Mutating a minibinder against a DUF1540 domain-containing protein

The target was a DUF1540 domain-containing protein from Eubacteriales.

Target sequence, possibly a single domain of the protein: MTNCQCNVDSCASNQNGCCCRPSIYVSGAGAQNSTATCCGSYVPKSNEFSNSVQYSSPNQSLNIGCNATNCTHNRSHKCSANSVCISCGSSGSECATFCSR

Starting binder: NHLLHHLLRLIMKLQDIIVEAMKYMEEEDYKKLSFNKMHPYKSNLINAELAIRVLKRKGIYPKLVKEAEKDFKIAKKLFDALKAQQ

Structure prediction before any mutation:
């Protein structure tokens, strides 16, 4: 389980910089840096959706699947970092905690 | 929009299936994951279908797989209906 901060406030699962999901997955096959990663669990907010999907508490600790095998924190397609930050990037989102081998 | 709300609920359920299935994917499966940010609903549906195939192939979580198949079929119909409105 990994502590996750998320700065992508356009995501339906984001509440006050935290993710409401019990798990997320991150792209980045062949990534050499953070900008080649993104959160694959992103879905956009809508006024109606935000009201109907706030059914769980923000989750500071969550299960992170990760396709960025070049990241030192990646163990068998799962993130082993103690904490992760998902930030806004040029492609919409990125894992700012990515660390190349 | 009630159709959009239902689709988004189903996609969020299916996203948990995707992460669980990643534990059992082969390298070939990981290459098929879609991460197109411009099409997040379509990408999630592609990944959900892949995840269901992986879990069925491994023969694990049969009750969860059955529920996910049902949810996926409904979500696909809702997505196609919403796309046709554009």
């Amino acid at each position: 389980m990994t502590n996750c901060q998320c700065n992508v406030d356009s995501c339906a699962s984001n509440q006050n910089g935290c993710c409401c999901r019990p798990s997320i997955y991150v792209s980045g096959a062949g990534a050499q840096n953070s900008t080649a990663t993104c959160c694959g669990s992103y879905v956009p907010k809508s006024n109606e959706f935000s009201n109907s999907v706030q059914y769980s508490s923000p989750n500071q600790s969550l299960n992170i699947g990760c396709n960025a095998t070049n990241c030192t924190h990646n163990r068998s397609h799962k993130c082993s970092a103690n904490s992760v930050c998902i930030s806004c990037g040029s492609s919409g989102s990125e894992c700012a905690t990515f660390c190349s081998r | 929009n009630h159709l959009l709300h239902h689709l988004l609920r189903l996609i969020m359920k299916l996203q948990d299936i995707i992460v669980e299935a990643m534990k059992y994917m082969e390298e070939e499966d990981y290459k098929k994951l879609s991460f197109n940010k411009m099409h997040p609903y379509k990408s999630n549906l592609i990944n959900a279908e892949l995840a269901i195939r992986v879990l069925k192939r491994k023969g694990i979580y049969p009750k969860l797989v059955k529920e996910a198949e049902k949810d996926f079929k409904i979500a696909k119909k809702l997505f196609d209906a919403l796309k046709a409105q554009q």

All structures and binding outcomes here came from computation, and none was measured.

The first mutant was Q15K. In the binder's first helix, Q15 lay against target R21 and S41, hydrogen bonding to the former and to the backbone of the latter. Predicted affinity decreased sharply, and the binder could not be placed reliably. Lysine cannot accept hydrogen bonds as glutamine does, and its positive charge was probably unwelcome beside R21.

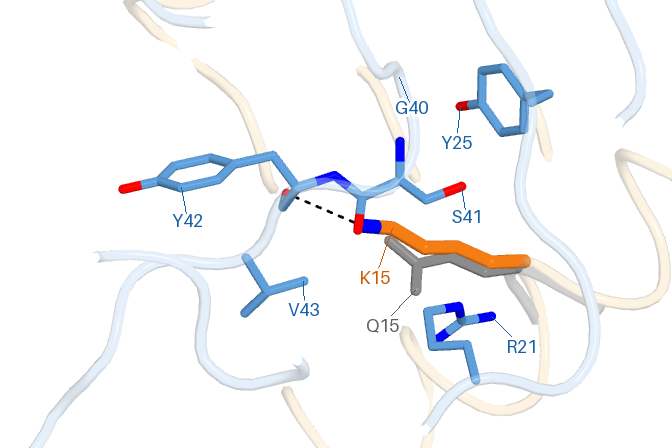
Q15K near target R21, S41 and Y42, with the old side chain gray, the new one orange and target residues blue. Each close-up shows one of several predicted models, with close polar atoms joined by dashes; the text goes by what most predictions agree on, which may be fewer bonds.

Next came K37N+P40N. Binder K37, in a loop, rested on target S91, while P40, in the third helix, grazed target Y42 and P44. The calculation strongly disfavored the pair and gave no trustworthy binding mode. Losing lysine's reach or proline's rigidity may have mattered, but the two effects could not be separated.

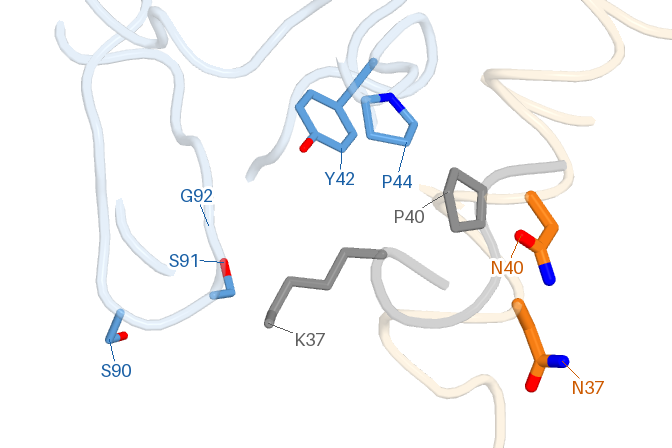
K37N+P40N laid onto the parent's pose, near target Y42, P44 and S91.

I18Y changed a first-helix residue that sat against target Y25. This mutant was inferior by the score. Its position on the target was uncertain, so crowding of Y25 by the larger ring is only a plausible guess.

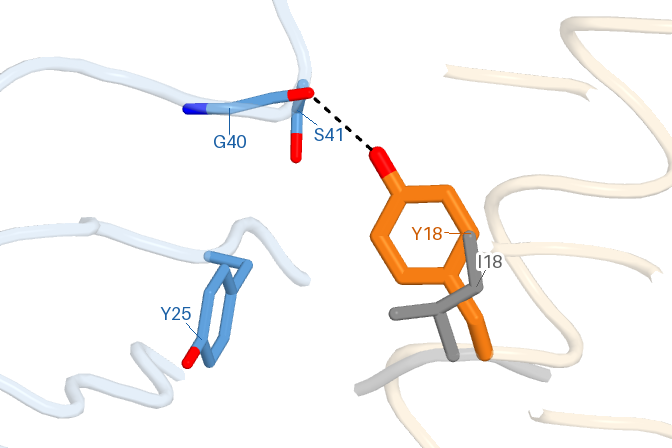
I18Y with target Y25, G40 and S41.

L8I altered a first-helix leucine that touched target F49. Predicted affinity stayed about the same. The isoleucine leaned on target V43 instead, apparently trading one hydrophobic contact for a comparable one. The starting design remained the parent.

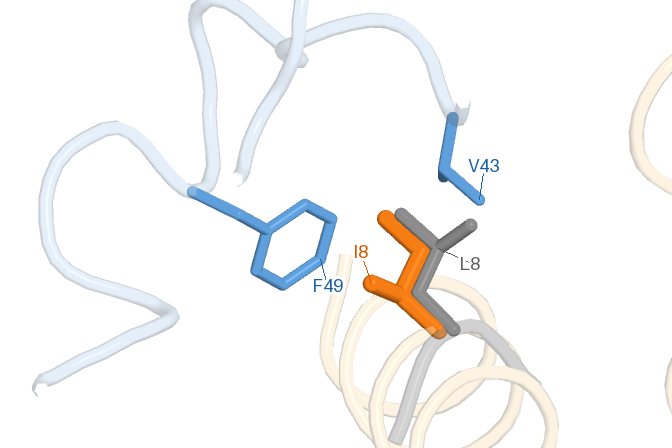
L8I beside target V43 and F49.

L8N+E27D made that same F49 neighbor polar and shortened a second-helix glutamate that only brushed target H77. The calculation had no real preference, and neither mutation was kept. N8 contacted target V43 and hydrogen bonded to the backbone of P44, while D27 had no lasting partner. Binder H5 and M12 lost contact with F49, so new hydrogen bonding may have offset lost packing.

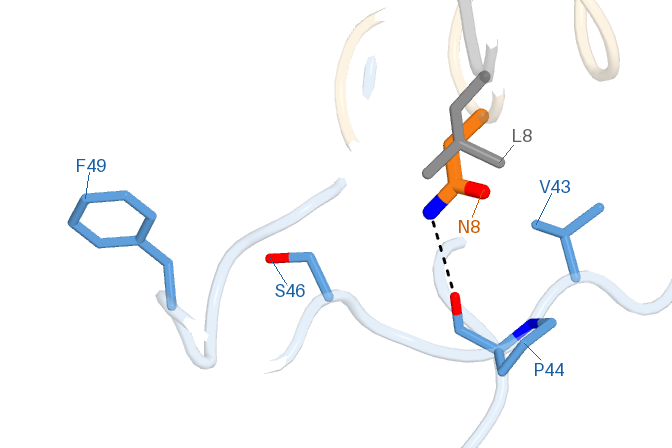
L8N among target V43, P44, S46 and F49.

F35S+K37E changed two residues in the binder's loop. F35 had lain against target Y25, S27 and G40, and K37 against S91. The modelled interface improved, and this became the parent. S35 hydrogen bonded to target S27, while E37 settled against C38, G92 and S93, bonding to both the side chain and the backbone of S93. A carboxylate can accept hydrogen bonds from a hydroxyl and a backbone amide, which lysine cannot, although this mutant alone could not assign the credit.

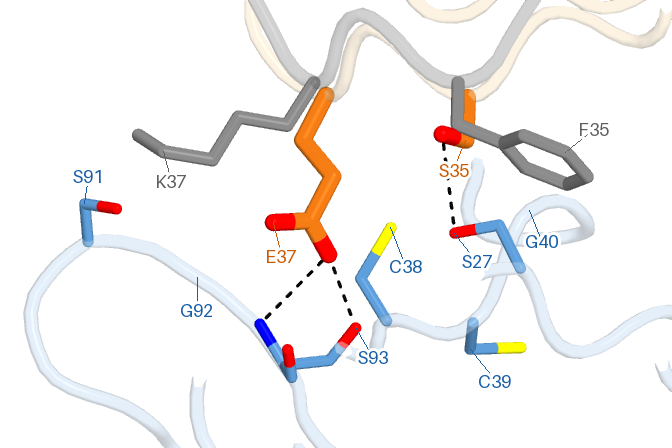
F35S+K37E with target S27, C38, G92 and S93.

S35F then put the phenylalanine back, giving up the serine's hydrogen bond to target S27. Predicted affinity increased, making this the new parent. The ring contacted target Y25, V26, S27, G40 and N67, and burying that surface was probably worth more than one small polar contact. The parent now differed from the start only by K37E, which isolated that mutation as a gain.

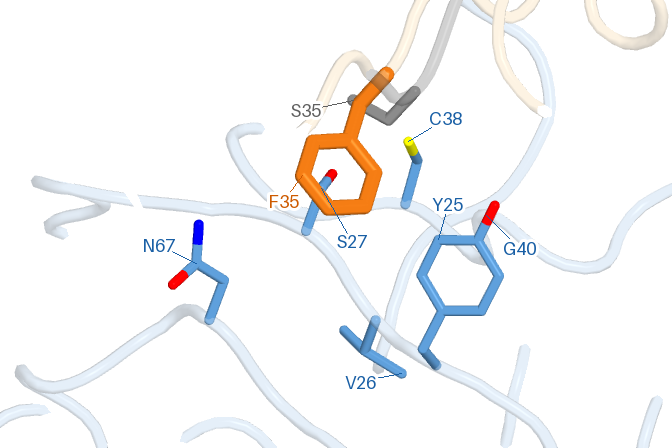
S35F among target Y25, V26, S27, G40 and N67.

M38E+P40M paired a loop methionine that had no persistent target contact with the third-helix proline, which in this parent touched target Y42. The pair was predicted to stabilize the complex, and both mutations were carried forward. M40 reached target P44, while E38 still had no steady partner. Binder M12 gained packing against target R21, and F35 shifted away from Y25 and S27. A flexible methionine may have let the binder settle differently, but an indirect contribution from E38 was also possible.

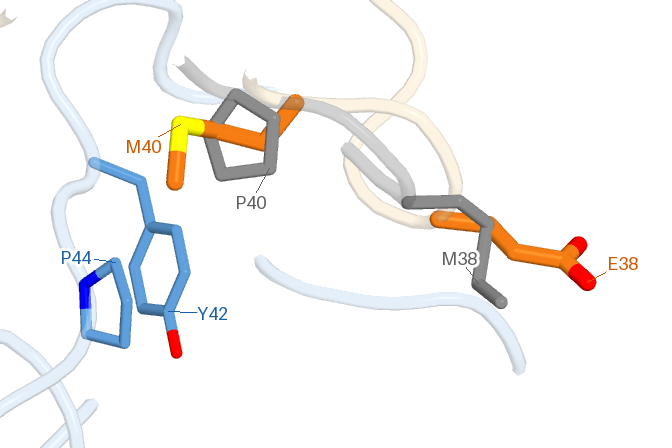
M38E+P40M with target Y42 and P44.

H5Y+E37S followed. Binder H5, in the first helix, rested on target F49, and E37 lay against Y42 and G92 while bonding to S93. The modelled interface deteriorated badly. Y5 touched target E48 and F49, and S37 made only a hydrogen bond to the backbone of S91. Serine was probably too short to reproduce the glutamate's hold on S93.

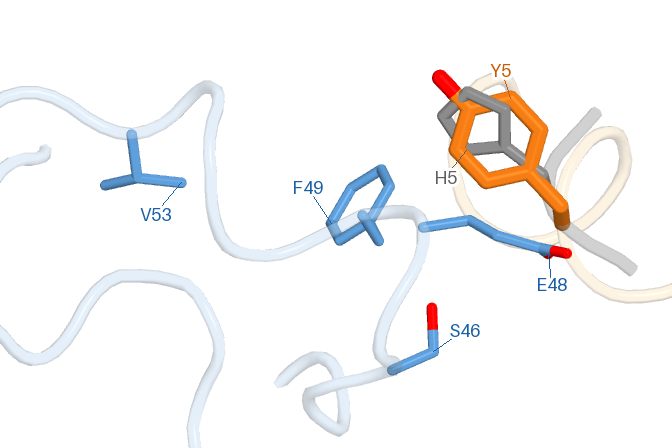
H5Y from the double mutant, near target S46, E48 and F49.

H5Y was then made alone, again replacing the histidine on target F49. It was about level with the parent by the score and was not kept. The tyrosine retained F49 and added E48 to no evident benefit, which pointed to E37S as the damaging half of the previous pair.

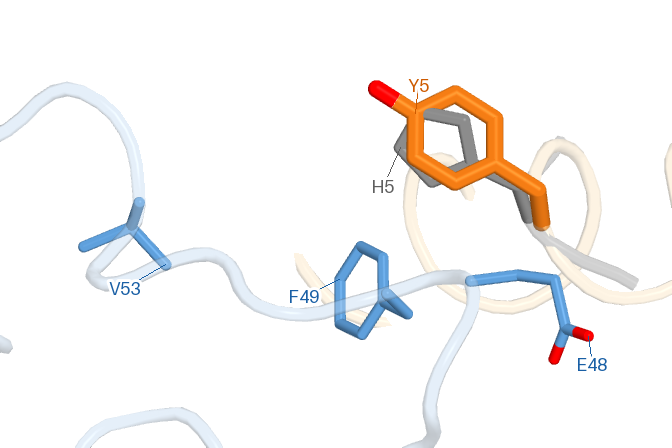
H5Y alone, with target E48, F49 and V53.

L33F+F35I altered two hydrophobic loop residues. Binder L33 touched target Y25 and bonded through its backbone to N67, while F35 now covered C38, C39, G40 and Y42. Predicted affinity fell steeply. F33 still met Y25 and N67, but I35 only skimmed target G28 and A29, and binder E37 lost Y42, G92 and its bond to the S93 backbone. The disturbance seemed to spread along the loop.

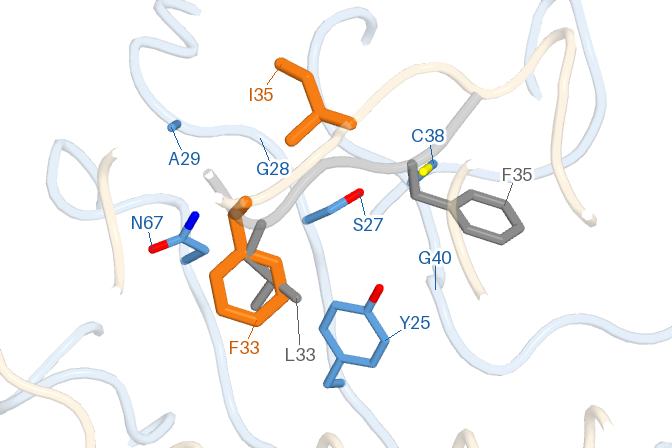
L33F+F35I near target Y25, G28, A29, C38 and N67.

M12L+Y30D changed the first and second helices. Binder M12 nestled among target R21, V43, F49 and Q54, with a backbone hydrogen bond to R21. Y30 leaned on target H77 and bonded through its backbone to N67. The mutant was far inferior by the score, and no dependable pose emerged. Branched leucine may have fitted poorly where methionine had threaded between several residues, but either mutation could have been responsible.

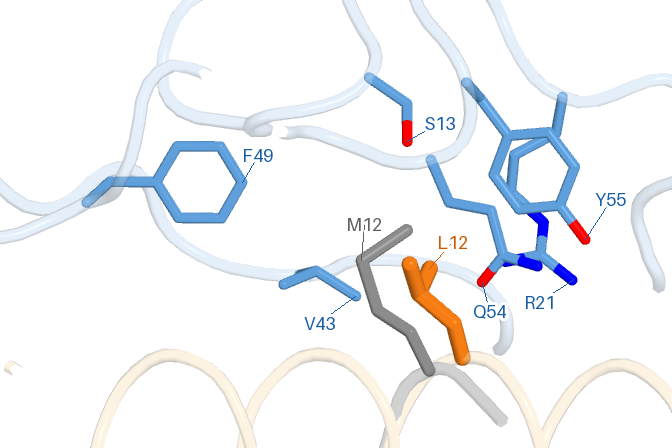
M12L among target R21, V43, F49 and Q54.

M12F+M22A put a ring at that same methionine site and trimmed M22, a first-helix residue lying on target Y25 and G65. This was predicted to destabilize the complex greatly. F12 kept most of the old partners, exchanging Q54 for Y55. A22 retained Y25 but lost G65, and binder I18 and V19 both came off Y25. Thinner packing around that tyrosine was a likely cause, whether it arose from the small alanine or from the ring displacing the helix.

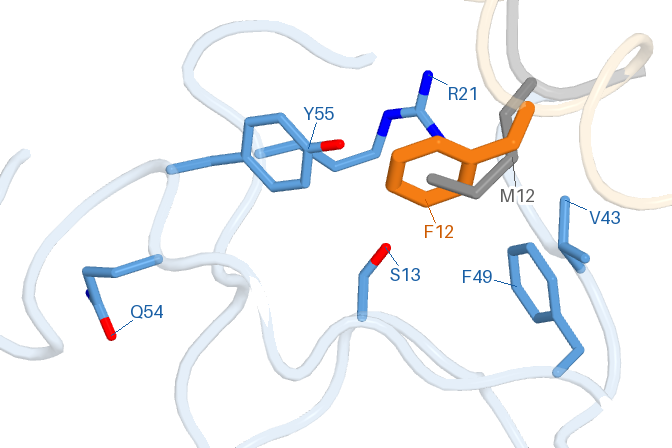
M12F with target R21, V43, F49 and Y55.

F35I on its own removed the ring that covered target C38, C39, G40 and Y42. The calculation heavily disfavored it. I35 reached only target S27, binder E37 lost Y42, and binder I18 and N47 lost their contacts with Y25. This mutation was thus enough for a large loss without L33F. Since phenylalanine had also beaten serine, the site appeared to want a broad, flat side chain, and hydrophobicity alone did not suffice.

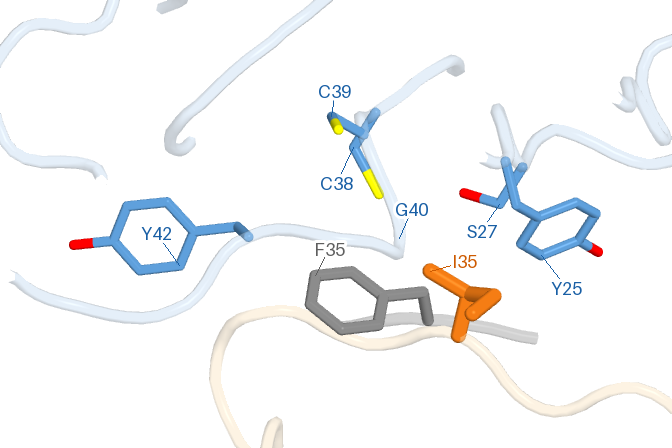
F35I beside target S27, C38, C39, G40 and Y42.

L33N+M40I replaced the loop leucine that met target Y25 and N67, along with the methionine on target P44. There was a large decrease in predicted affinity. N33 hardly reached N67, and I40 lay against target G40 and Y42, while binder F35 lost C39 and G40. Removing hydrophobic cover from Y25 could explain it, as could isoleucine intruding on the phenylalanine's site.

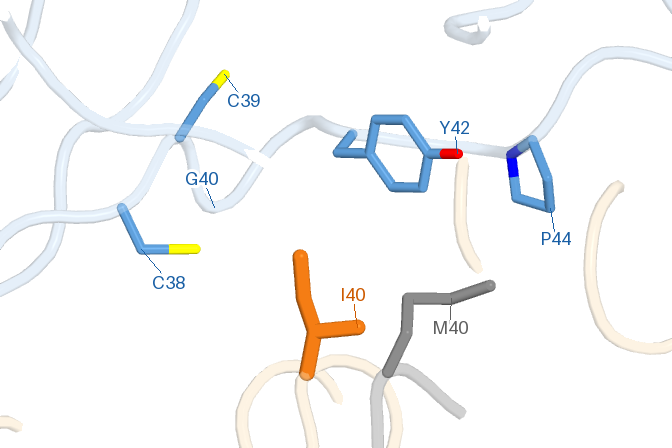
M40I near target G40, Y42 and P44.

I11V+I18A shortened two first-helix residues, I11 at the edge of target V43 and I18 on Y25. The modelled interface deteriorated markedly. Neither new side chain held a steady contact, and binder N47 lost its hydrogen bond to Y25. I18A was the likelier culprit because it removed the firmer contact. Together with I18Y, this suggested that a medium-sized aliphatic residue fitted there best.

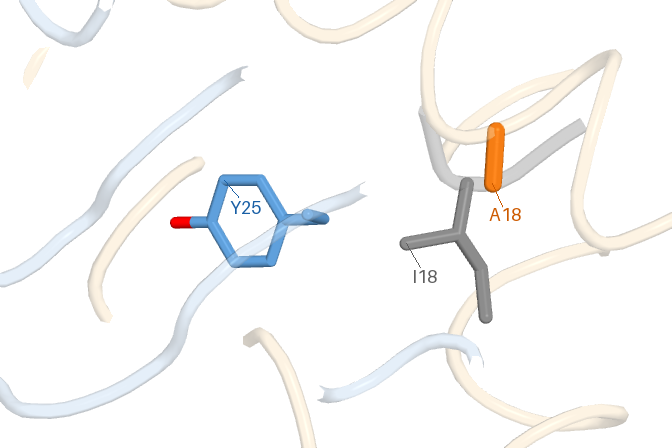
I18A next to target Y25.

L8D+Y30D introduced two aspartates, where L8 had touched target P44 and F49 and Y30 had met H77 and N67. Predicted affinity was essentially unchanged, and the parent was retained. D8 contacted target V43 and F49. D30 preserved the backbone bond to N67 and added a hydrogen bond to H77, plausibly making up for the lost ring. That tolerance shifted suspicion toward M12L in the earlier pair, without proving it.

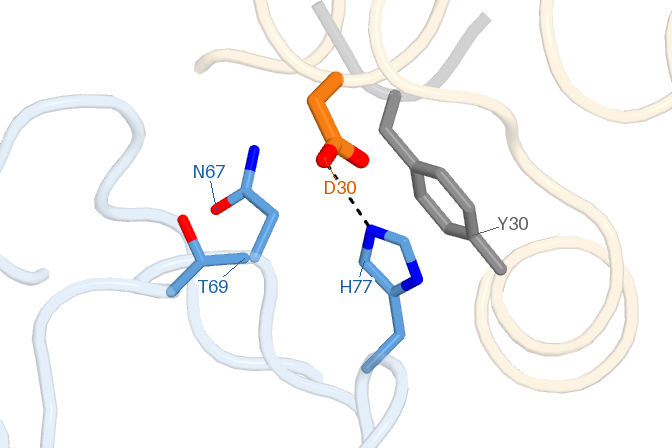
Y30D with target N67, T69 and H77.

L8E+S34N again replaced the leucine on target P44 and F49, this time alongside a loop serine that lightly touched Y25. The calculation disfavored this mutant by a wide margin. E8 made only glancing contact with target P44, S46 and F49, and N34 remained at the fringe of Y25. Given that aspartate had been tolerated at position 8, the contacts did not explain so large a loss.

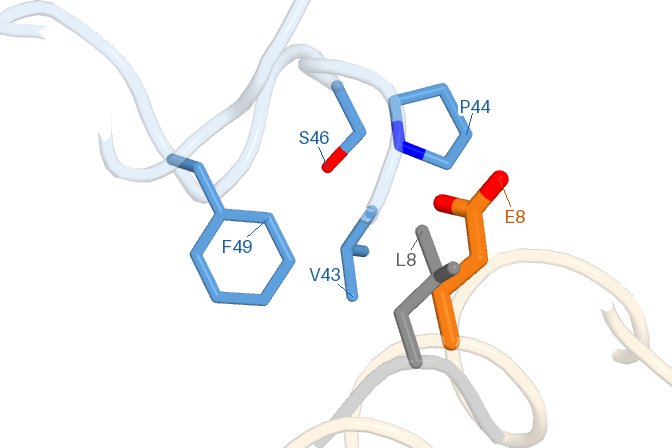
L8E near target P44, S46 and F49.

E37R reversed the charge of the loop residue that lay on target Y42 and G92 and bonded to S93. It was predicted to destabilize the complex. R37 kept that packing and hydrogen bonded to target S10, Y42 and the G92 backbone, but no longer to S93. Those new bonds apparently could not replace the ones to S93, which lysine and serine had also lacked.

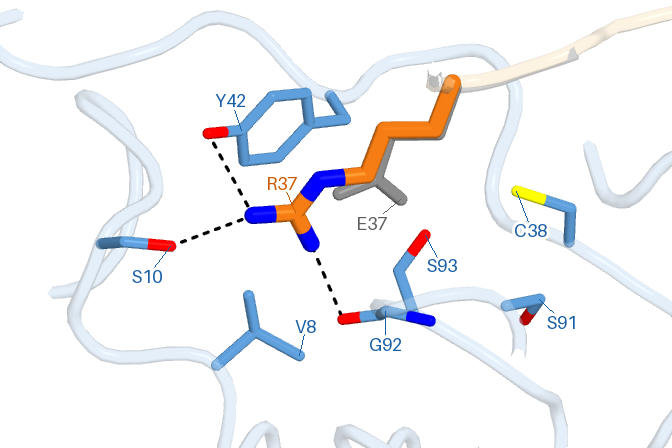
E37R among target S10, Y42, G92 and S93.

The best design overall was K37E+M38E+P40M, far superior to the start by the score and with a confidently predicted interface.

Final binder: NHLLHHLLRLIMKLQDIIVEAMKYMEEEDYKKLSFNEEHMYKSNLINAELAIRVLKRKGIYPKLVKEAEKDFKIAKKLFDALKAQQ

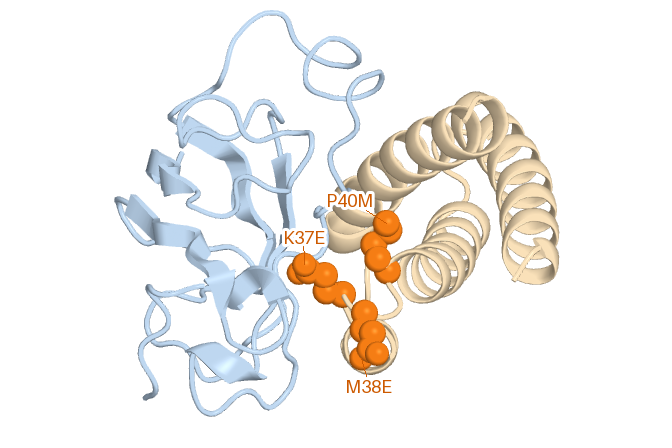
The final complex, with the target pale blue, the binder pale orange and the side chains of K37E+M38E+P40M as orange spheres.

Against this target, the predictions favor a binder loop with phenylalanine at 35, spread over target C38, C39, G40 and Y42, and glutamate at 37, hydrogen bonded to S93. They also favor glutamine over lysine at 15, where its neutral amide bonded to target R21 and nearby backbone, next to the salt bridge from binder D16 to R21. These preferences at 15, 35 and 37 have the firmest support, because single mutations tested them.

The predictions further favor hydrophobic cover for target Y25 from binder I18, V19, M22 and L33, with a hydrogen bond from N47. Flexible methionines appear to suit position 12, near target R21 and F49, and position 40, on P44, although that evidence came from paired mutations and M40 arrived together with E38. Binder positions 5, 8, 27 and 30 accepted some substitutions without gain. The changes to avoid are a positive charge at 15 or 37, a short side chain at 37, loss of the ring at 35, and probably any marked change in size or polarity among the residues covering Y25.